# Minibinder design review: bacterial peptidyl-prolyl cis-trans isomerase

The target is a bacterial peptidyl-prolyl cis-trans isomerase.

Target sequence: MPAATETEAATPAPGSPTMAVFRSIQELQMTVVTTDSGLKYEELTEGTGAEAKSGQSVTVHYTGWLTDGQKFDSSKDRNDPFVFVLGGGMVIKGWDEGVQGMKVGGTRRLTIPAALGYGARGAGGVIPPNATLVFEVELLAV

Starting binder: DEELDRLYDEFMEELKKELKELFEENEEDVTEELKQIAFERALELFKEYPEFSKDERGVLMMEARLYISILLRQR

The two are predicted to dock like this:
């Protein structure tokens, strides 16, 4: 379970205006974890299946954006699930760290600083130098 | 490091050349098999660059996948 909700506030009565706000806060609760590496991740949907561990071959769908909202790639647009060995150096560091612990059926949003992505060099004229990346990664299988 | 940056450029230039040739030879169909062949060529090329660490390999492999995705979109 990634970062927990910080509050233990009492649940308001059903049907009150405070309940509507409380539900909106819970539905929009930004349980964003920032790790020591600077990676940020958020569980958009918690999976119920097997947990992804280092050394395993995992299958994902993903979509990646730059911080200005420009989509630079998506496996879903091509119906092209991506298979890689987790922790094996087949992907950028932010993925090898950020996919660990996901459960099948889940989706994480990863916000990856350049040091954990493509760095100062960027990539192929598509990823600019020093870019922070946003990925949504769905774990399909382990 | 300037030497590492030069090696990155050299690797990517060689890889792009190989991938363009591969995709030109298969202009009508881009299949899962063709994509796998392209990915395997990148892995094989890494054997010629022992200077790259695991982290640097991960960056370049993801860059290779991104380049393949670009080639696929340009068809």
């Amino acid at each position: 379970m990634p970062a927990a909700t910080e509050t233990e506030a009492a649940t308001p009565a059903p049907g009150s205006p405070t309940m509507a706000v409380f539900r909106s806060i819970q539905e929009l609760q930004m349980t964003v974890v920032t790790t020591d590496s600077g990676l940020k991740y958020e569980e958009l949907t918690e999976g119920t299946g097997a947990e992804a561990k280092s050394g395993q071959s995992v299958t994902v769908h993903y979509t990646g954006w730059l911080t200005d909202g420009q989509k630079f790639d998506s496996s879903k647009d091509r119906n092209d699930p991506f298979v890689f060995v987790l922790g094996g150096g087949m992907v950028i560091k932010g993925w090898d760290e950020g996919v660990q612990g996901m459960k099948v059926g889940g989706t994480r949003r990863l916000t990856i600083p350049a040091a954990l992505g493509y760095g100062a060099r960027g990539a192929g004229g598509v990823i600019p130098p020093n870019a922070t990346l946003v990925f949504e990664v769905e774990l399909l299988a382990v | 490091d300037e030497e590492l940056d030069r090696l990155y450029d050299e690797f990517m230039e060689e890889l792009k050349k190989e991938l363009k040739e591969l995709f030109e030879e298969n202009e009508e169909d881009v299949t899962e098999e063709l994509k796998q062949i392209a990915f395997e060529r990148a892995l094989e090329l890494f054997k010629e660059y022992p200077e790259f660490s695991k982290d640097e390999r991960g960056v370049l492999m993801m860059e290779a996948r991104l380049y393949i995705s670009i080639l696929l979109r340009q068809r």

No experiment backs the structures or outcomes described here; all are predictions.

## 1. E48K and V59A

In the starting binder, the first parent, E48 has no stable target contact, while V59 in helix 3 rests against target Y118. In predicted binding, the candidate is on par with the parent, which stays. A59 only grazes Y118 and its neighbours, so valine's bulk seems dispensable.

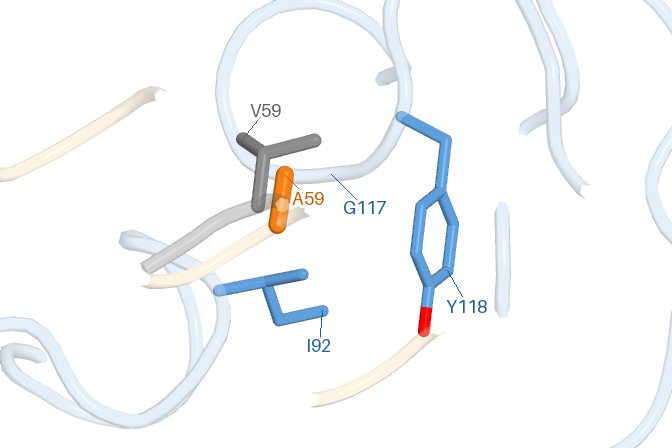
V59A beside target I92, G117 and Y118, with the old side chain gray, the new one orange and target residues blue. In every panel, a dashed line is a polar contact in that particular model; the description keeps to bonds found in a majority of the models.

## 2. E32D and L72A

Binder E32 in helix 2 lies near the like-charged target D80, and L72 brushes target R78. This form is predicted to grip just as tightly, and the parent stays. D32 preserves the charge pairing, and A72 gives up only a marginal contact.

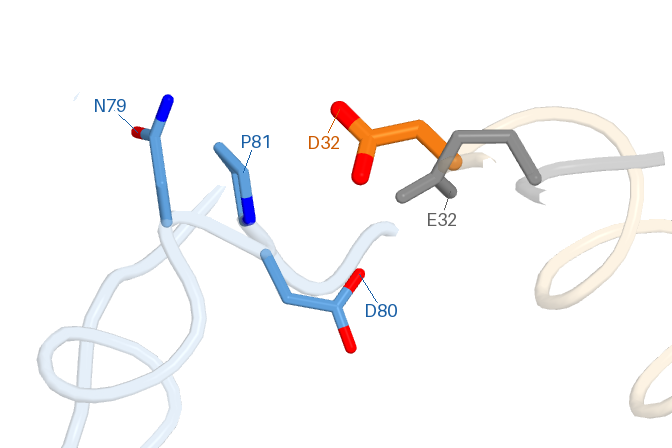
E32D near target N79, D80 and P81.

## 3. E63Q and L66Q

In binder helix 3, E63 leans on target A123 and hydrogen-bonds to the G124 backbone, while L66 contacts target D73 and V126. With these swaps, computed affinity is conserved, and neither is kept. Q63 loses the hydrogen bond, Q66 only skims target F72 and D73, and binder R65 loses its bond to target Y62. The contacts do not explain why this costs so little.

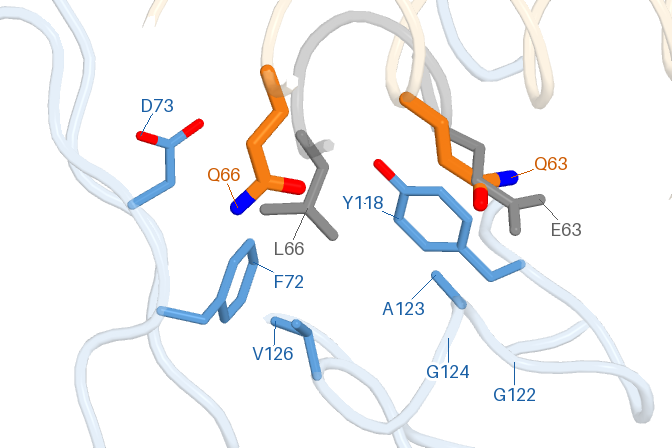
L66Q and E63Q among target F72, D73, A123, G124 and V126.

## 4. E32K and M62R

Binder E32 sits near target D80, and M62 fills a hydrophobic pocket of target F82, V91, I92, W95 and Y118. Given these swaps, expected binding is greatly diminished, so the parent stays. K32 hardly reaches D80, and R62 lacks the F82 and W95 contacts. Burying a charge in that pocket is the likely problem, although the swaps are not separated.

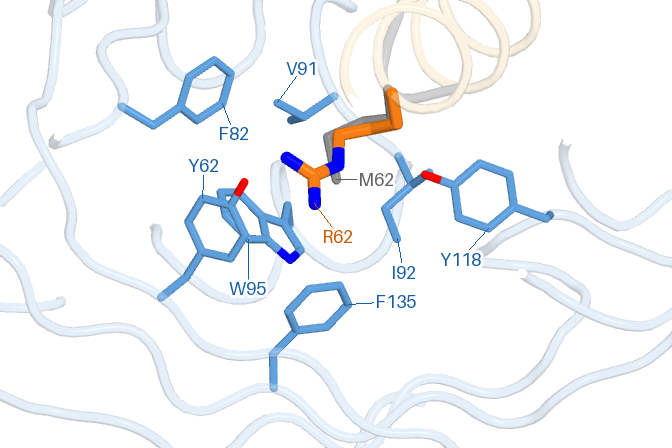
M62R among target F82, V91, I92, W95 and Y118.

## 5. K20R and M61F

Binder K20 in helix 1 makes no lasting target contact, while M61 in helix 3 lies against target M90. The pair enhances predicted affinity, and this candidate becomes the parent. R20 stays off the interface and F61 still meets M90, while binder R57 loses its backbone bonds to target G88 and G89. An aromatic ring may suit the methionine, but R20 could also contribute.

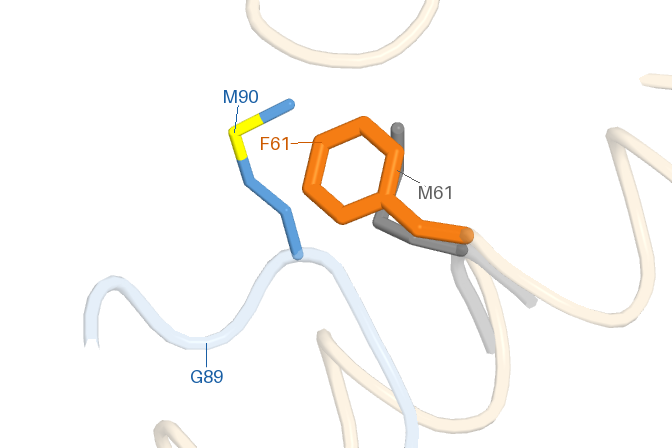
M61F beside target G89 and M90.

## 6. E56Q and F61V

Binder E56 has no persistent target partner, and F61 rests on target M90. With these swaps, the binder is expected to bind much more tightly, and both carry forward. V61 keeps the M90 contact, Q56 gains none, and binder L72 replaces S69 in packing against target R78. Removing a charge at 56 may help indirectly, but the contacts do not account for so large a gain.

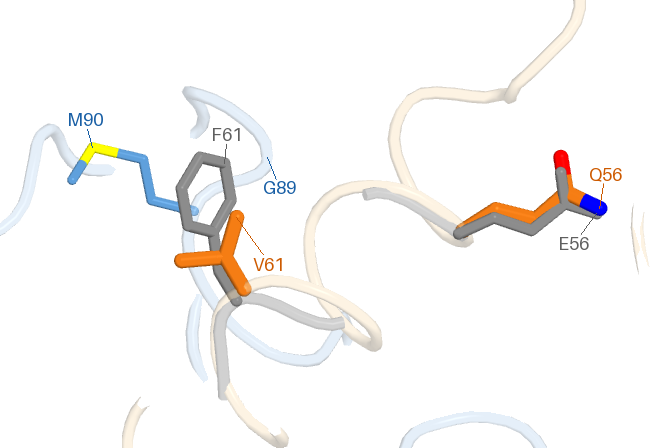
F61V and E56Q with target G89 and M90.

## 7. K54E and E63D

Binder K54 hydrogen-bonds to the target G87 backbone and lies along G88 and G89, while E63 bonds to the target G124 backbone. In predicted binding, the candidate is far inferior to the parent and is dropped. Both hydrogen bonds disappear, and E54 scarcely meets the glycine loop. Since candidate 3 tolerates losing the G124 bond, suspicion falls on E54, which cannot donate to a backbone carbonyl as lysine can.

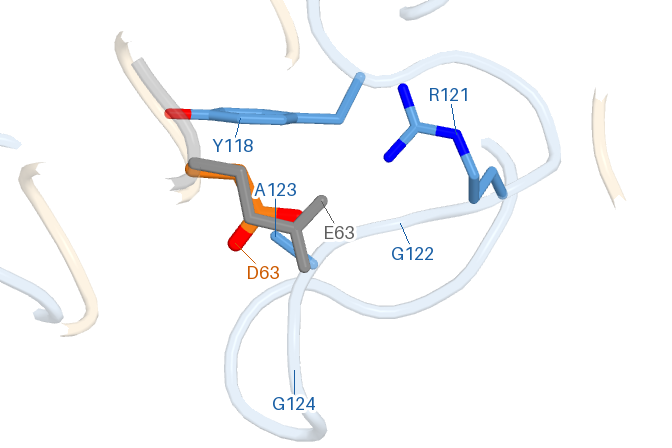
E63D near target R121, G122, A123 and G124.

## 8. K35Q and L66F

Binder K35 forms a salt bridge with target D80, and L66 sits against target D73 and V126. This form is predicted to grip far less tightly, and the parent stays. Q35 retains only a hydrogen bond to D80. F66 keeps leucine's partners, but binder I70 loses contact with V126. The missing salt bridge, crowding by the ring, or both could be responsible.

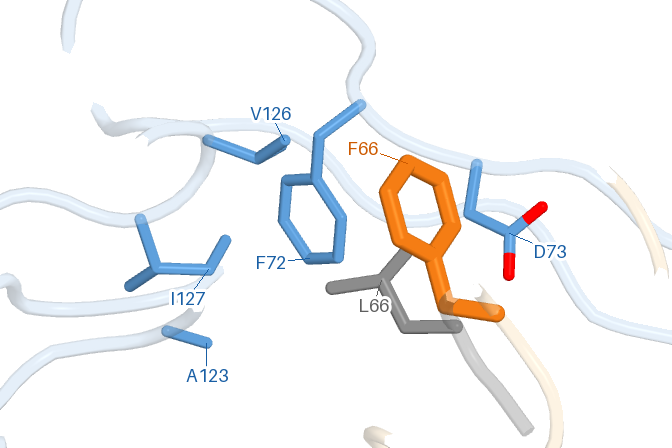
L66F among target F72, D73, A123, V126 and I127.

## 9. D5Y and G58L

Binder D5 in helix 1 forms a salt bridge with target R121, and G58 makes a backbone-to-backbone hydrogen bond with target G89. With these swaps, computed affinity is severely compromised, and both are discarded. The complex cannot be modelled reliably, so the new contacts are unknown. Leucine plausibly blocks the close approach that glycine allows, though losing D5's charge may also matter.

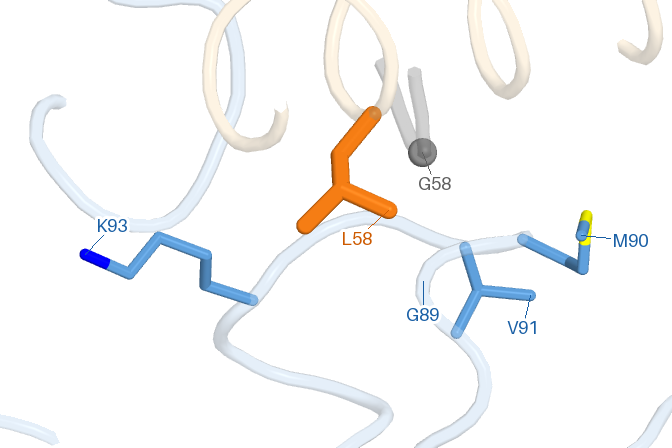
G58L beside target G89, M90, V91 and K93.

## 10. E21R and L22V

Neither E21 nor L22, in binder helix 1, holds a contact with the target. Given these swaps, expected binding is essentially unaltered, and the parent stays. The new residues also lie off the interface, which probably explains why a charge reversal and a smaller side chain are tolerated.

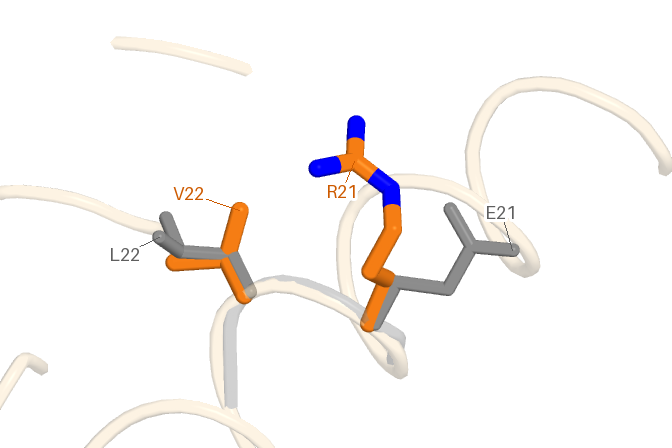
E21R and L22V, with no target residue near enough to draw.

## 11. L60I and V61F

Binder L60 has no regular target contact, and V61 touches target M90. The pair enhances predicted affinity, making this candidate the parent. I60 remains off the interface, and F61 meets M90. Opposite swaps at 61 have now each accompanied a gain, which suggests that the partner swaps, E56Q and L60I, matter, perhaps through the binder's own structure. Phenylalanine and valine cannot be ranked from these results.

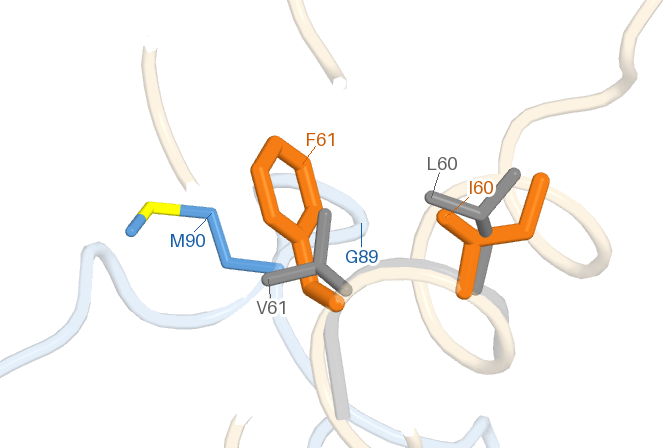
V61F and L60I with target G89 and M90.

## 12. E32D and F61H

Binder E32 is close to target D80, and F61 lies on target M90. With these swaps, the binder is expected to bind about as tightly, so the parent stays. D32 no longer sits steadily near D80, and H61 maintains the M90 contact. A more polar ring appears acceptable here.

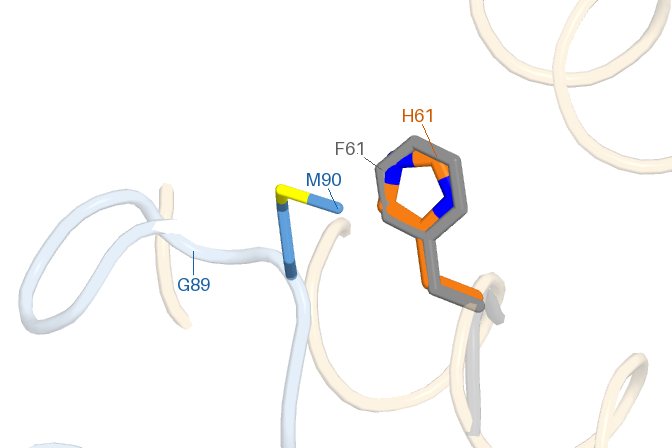
F61H beside target G89 and M90.

## 13. E32L and V59I

Binder E32 neighbours target D80, and V59 contacts target Y118. In predicted binding, the candidate matches the parent and is not adopted. L32 removes the like-charge pairing, and I59 still meets Y118. Apparently the repulsion is minor and the extra carbon at 59 adds little.

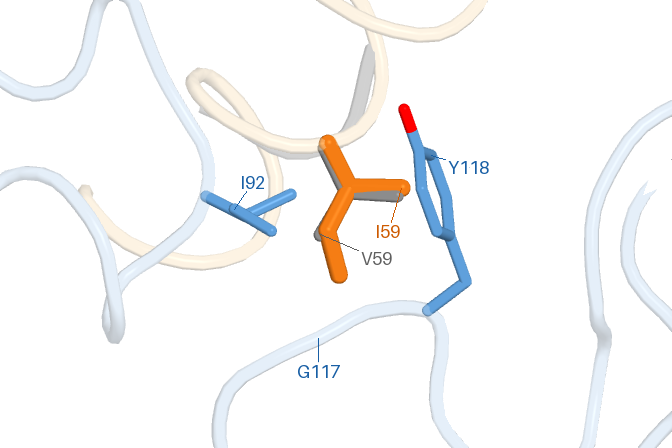
V59I beside target I92, G117 and Y118.

## 14. F61N and L66F

Binder F61 rests on target M90, and L66 now contacts target D73, V126 and I127. This form is predicted to grip far less tightly, and the parent stays. N61 still touches M90, while F66 additionally reaches target F72 and A123. L66F features in both this loss and candidate 8, so its extra contacts may reflect crowding. It is never tested alone, however, and the small, polar N61 may share the blame.

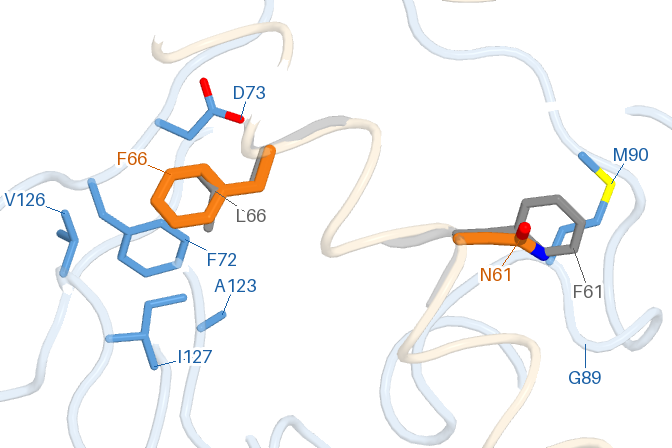
L66F and F61N with target F72, D73, M90, A123, V126 and I127.

## 15. L43M and V59P

Binder L43 in helix 2 has no consistent target contact, and V59 leans on target Y118. With these swaps, computed affinity is conserved, and neither carries forward. M43 stays off the interface, and P59 retains the Y118 contact. Proline often disrupts helices, but may be tolerated because 59 lies fairly early in helix 3.

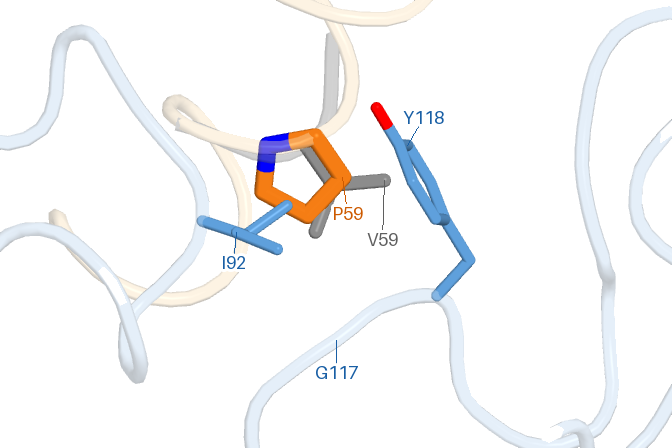
V59P beside target I92, G117 and Y118.

## 16. M62V and E63L

Binder M62 reaches target V91, I92, W95, Y118 and F135, while E63 engages target A123 and G124. Given these swaps, expected binding is greatly diminished, and the parent stays. No trustworthy bound arrangement emerges. Short, branched valine probably cannot fill the pocket, consistent with the sensitivity suggested by candidate 4, although leucine at 63 may add to the loss.

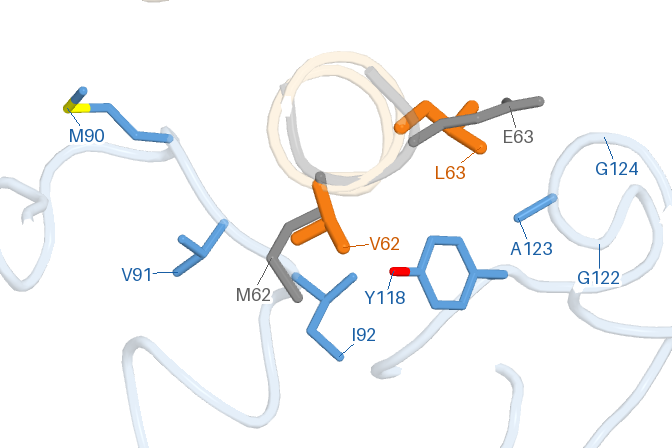
M62V and E63L among target V91, I92, Y118, A123 and G124.

## 17. E63D and R73K

Binder E63 bonds to the target G124 backbone, while binder R73 bonds to the target F72 backbone and forms a salt bridge with target D73. The pair is roughly neutral for predicted affinity, and the parent stays. D63 keeps only its A123 contact, and K73 barely reaches the target, so these polar links seem expendable. This also points to K54E as the likelier cause of the loss in candidate 7.

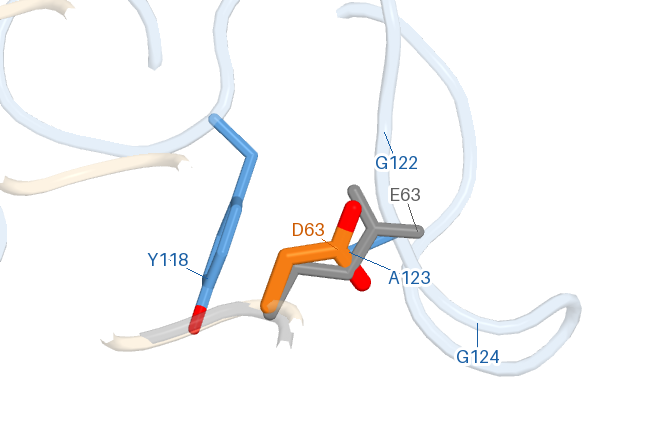
E63D near target Y118, G122, A123 and G124.

## The resulting design

Candidate 11 is the best overall, differing from the start by K20R, E56Q, L60I and M61F. It is predicted to bind far better than the starting binder, with a confidently modelled interface.

Final binder: DEELDRLYDEFMEELKKELRELFEENEEDVTEELKQIAFERALELFKEYPEFSKDQRGVIFMEARLYISILLRQR

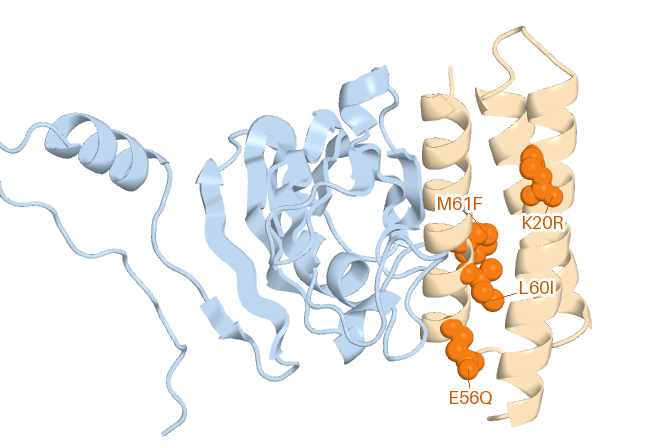
The whole final complex, with the target pale blue, the binder pale orange and side chains that differ from the start as orange spheres.

## What this target wants

The predictions favor a binder anchored by helix 3, though paired swaps make each assignment an inference. Position 62 wants a long, nonpolar side chain, here methionine, in the pocket around target W95 and Y118. Glycine at 58 and lysine at 54 suit the target's G87–G89 loop. Leucine suits 66, with glutamine tolerated, and phenylalanine, valine or histidine can cover target M90 from 61.

The salt bridges from binder K35 and R65 to target D80, D5 and D9 to target R121, and D55 to target K93 are worth retaining, though none is tested alone. So are binder Q56 and I60, which accompany gains without steady target contacts. Position 59 accepts varied nonpolar residues, and 32, 63 and 73 allow some change.

The predictions argue against charge or a short branched residue at 62, bulk at 58, an acid at 54 and phenylalanine at 66, and more tentatively against asparagine at 61.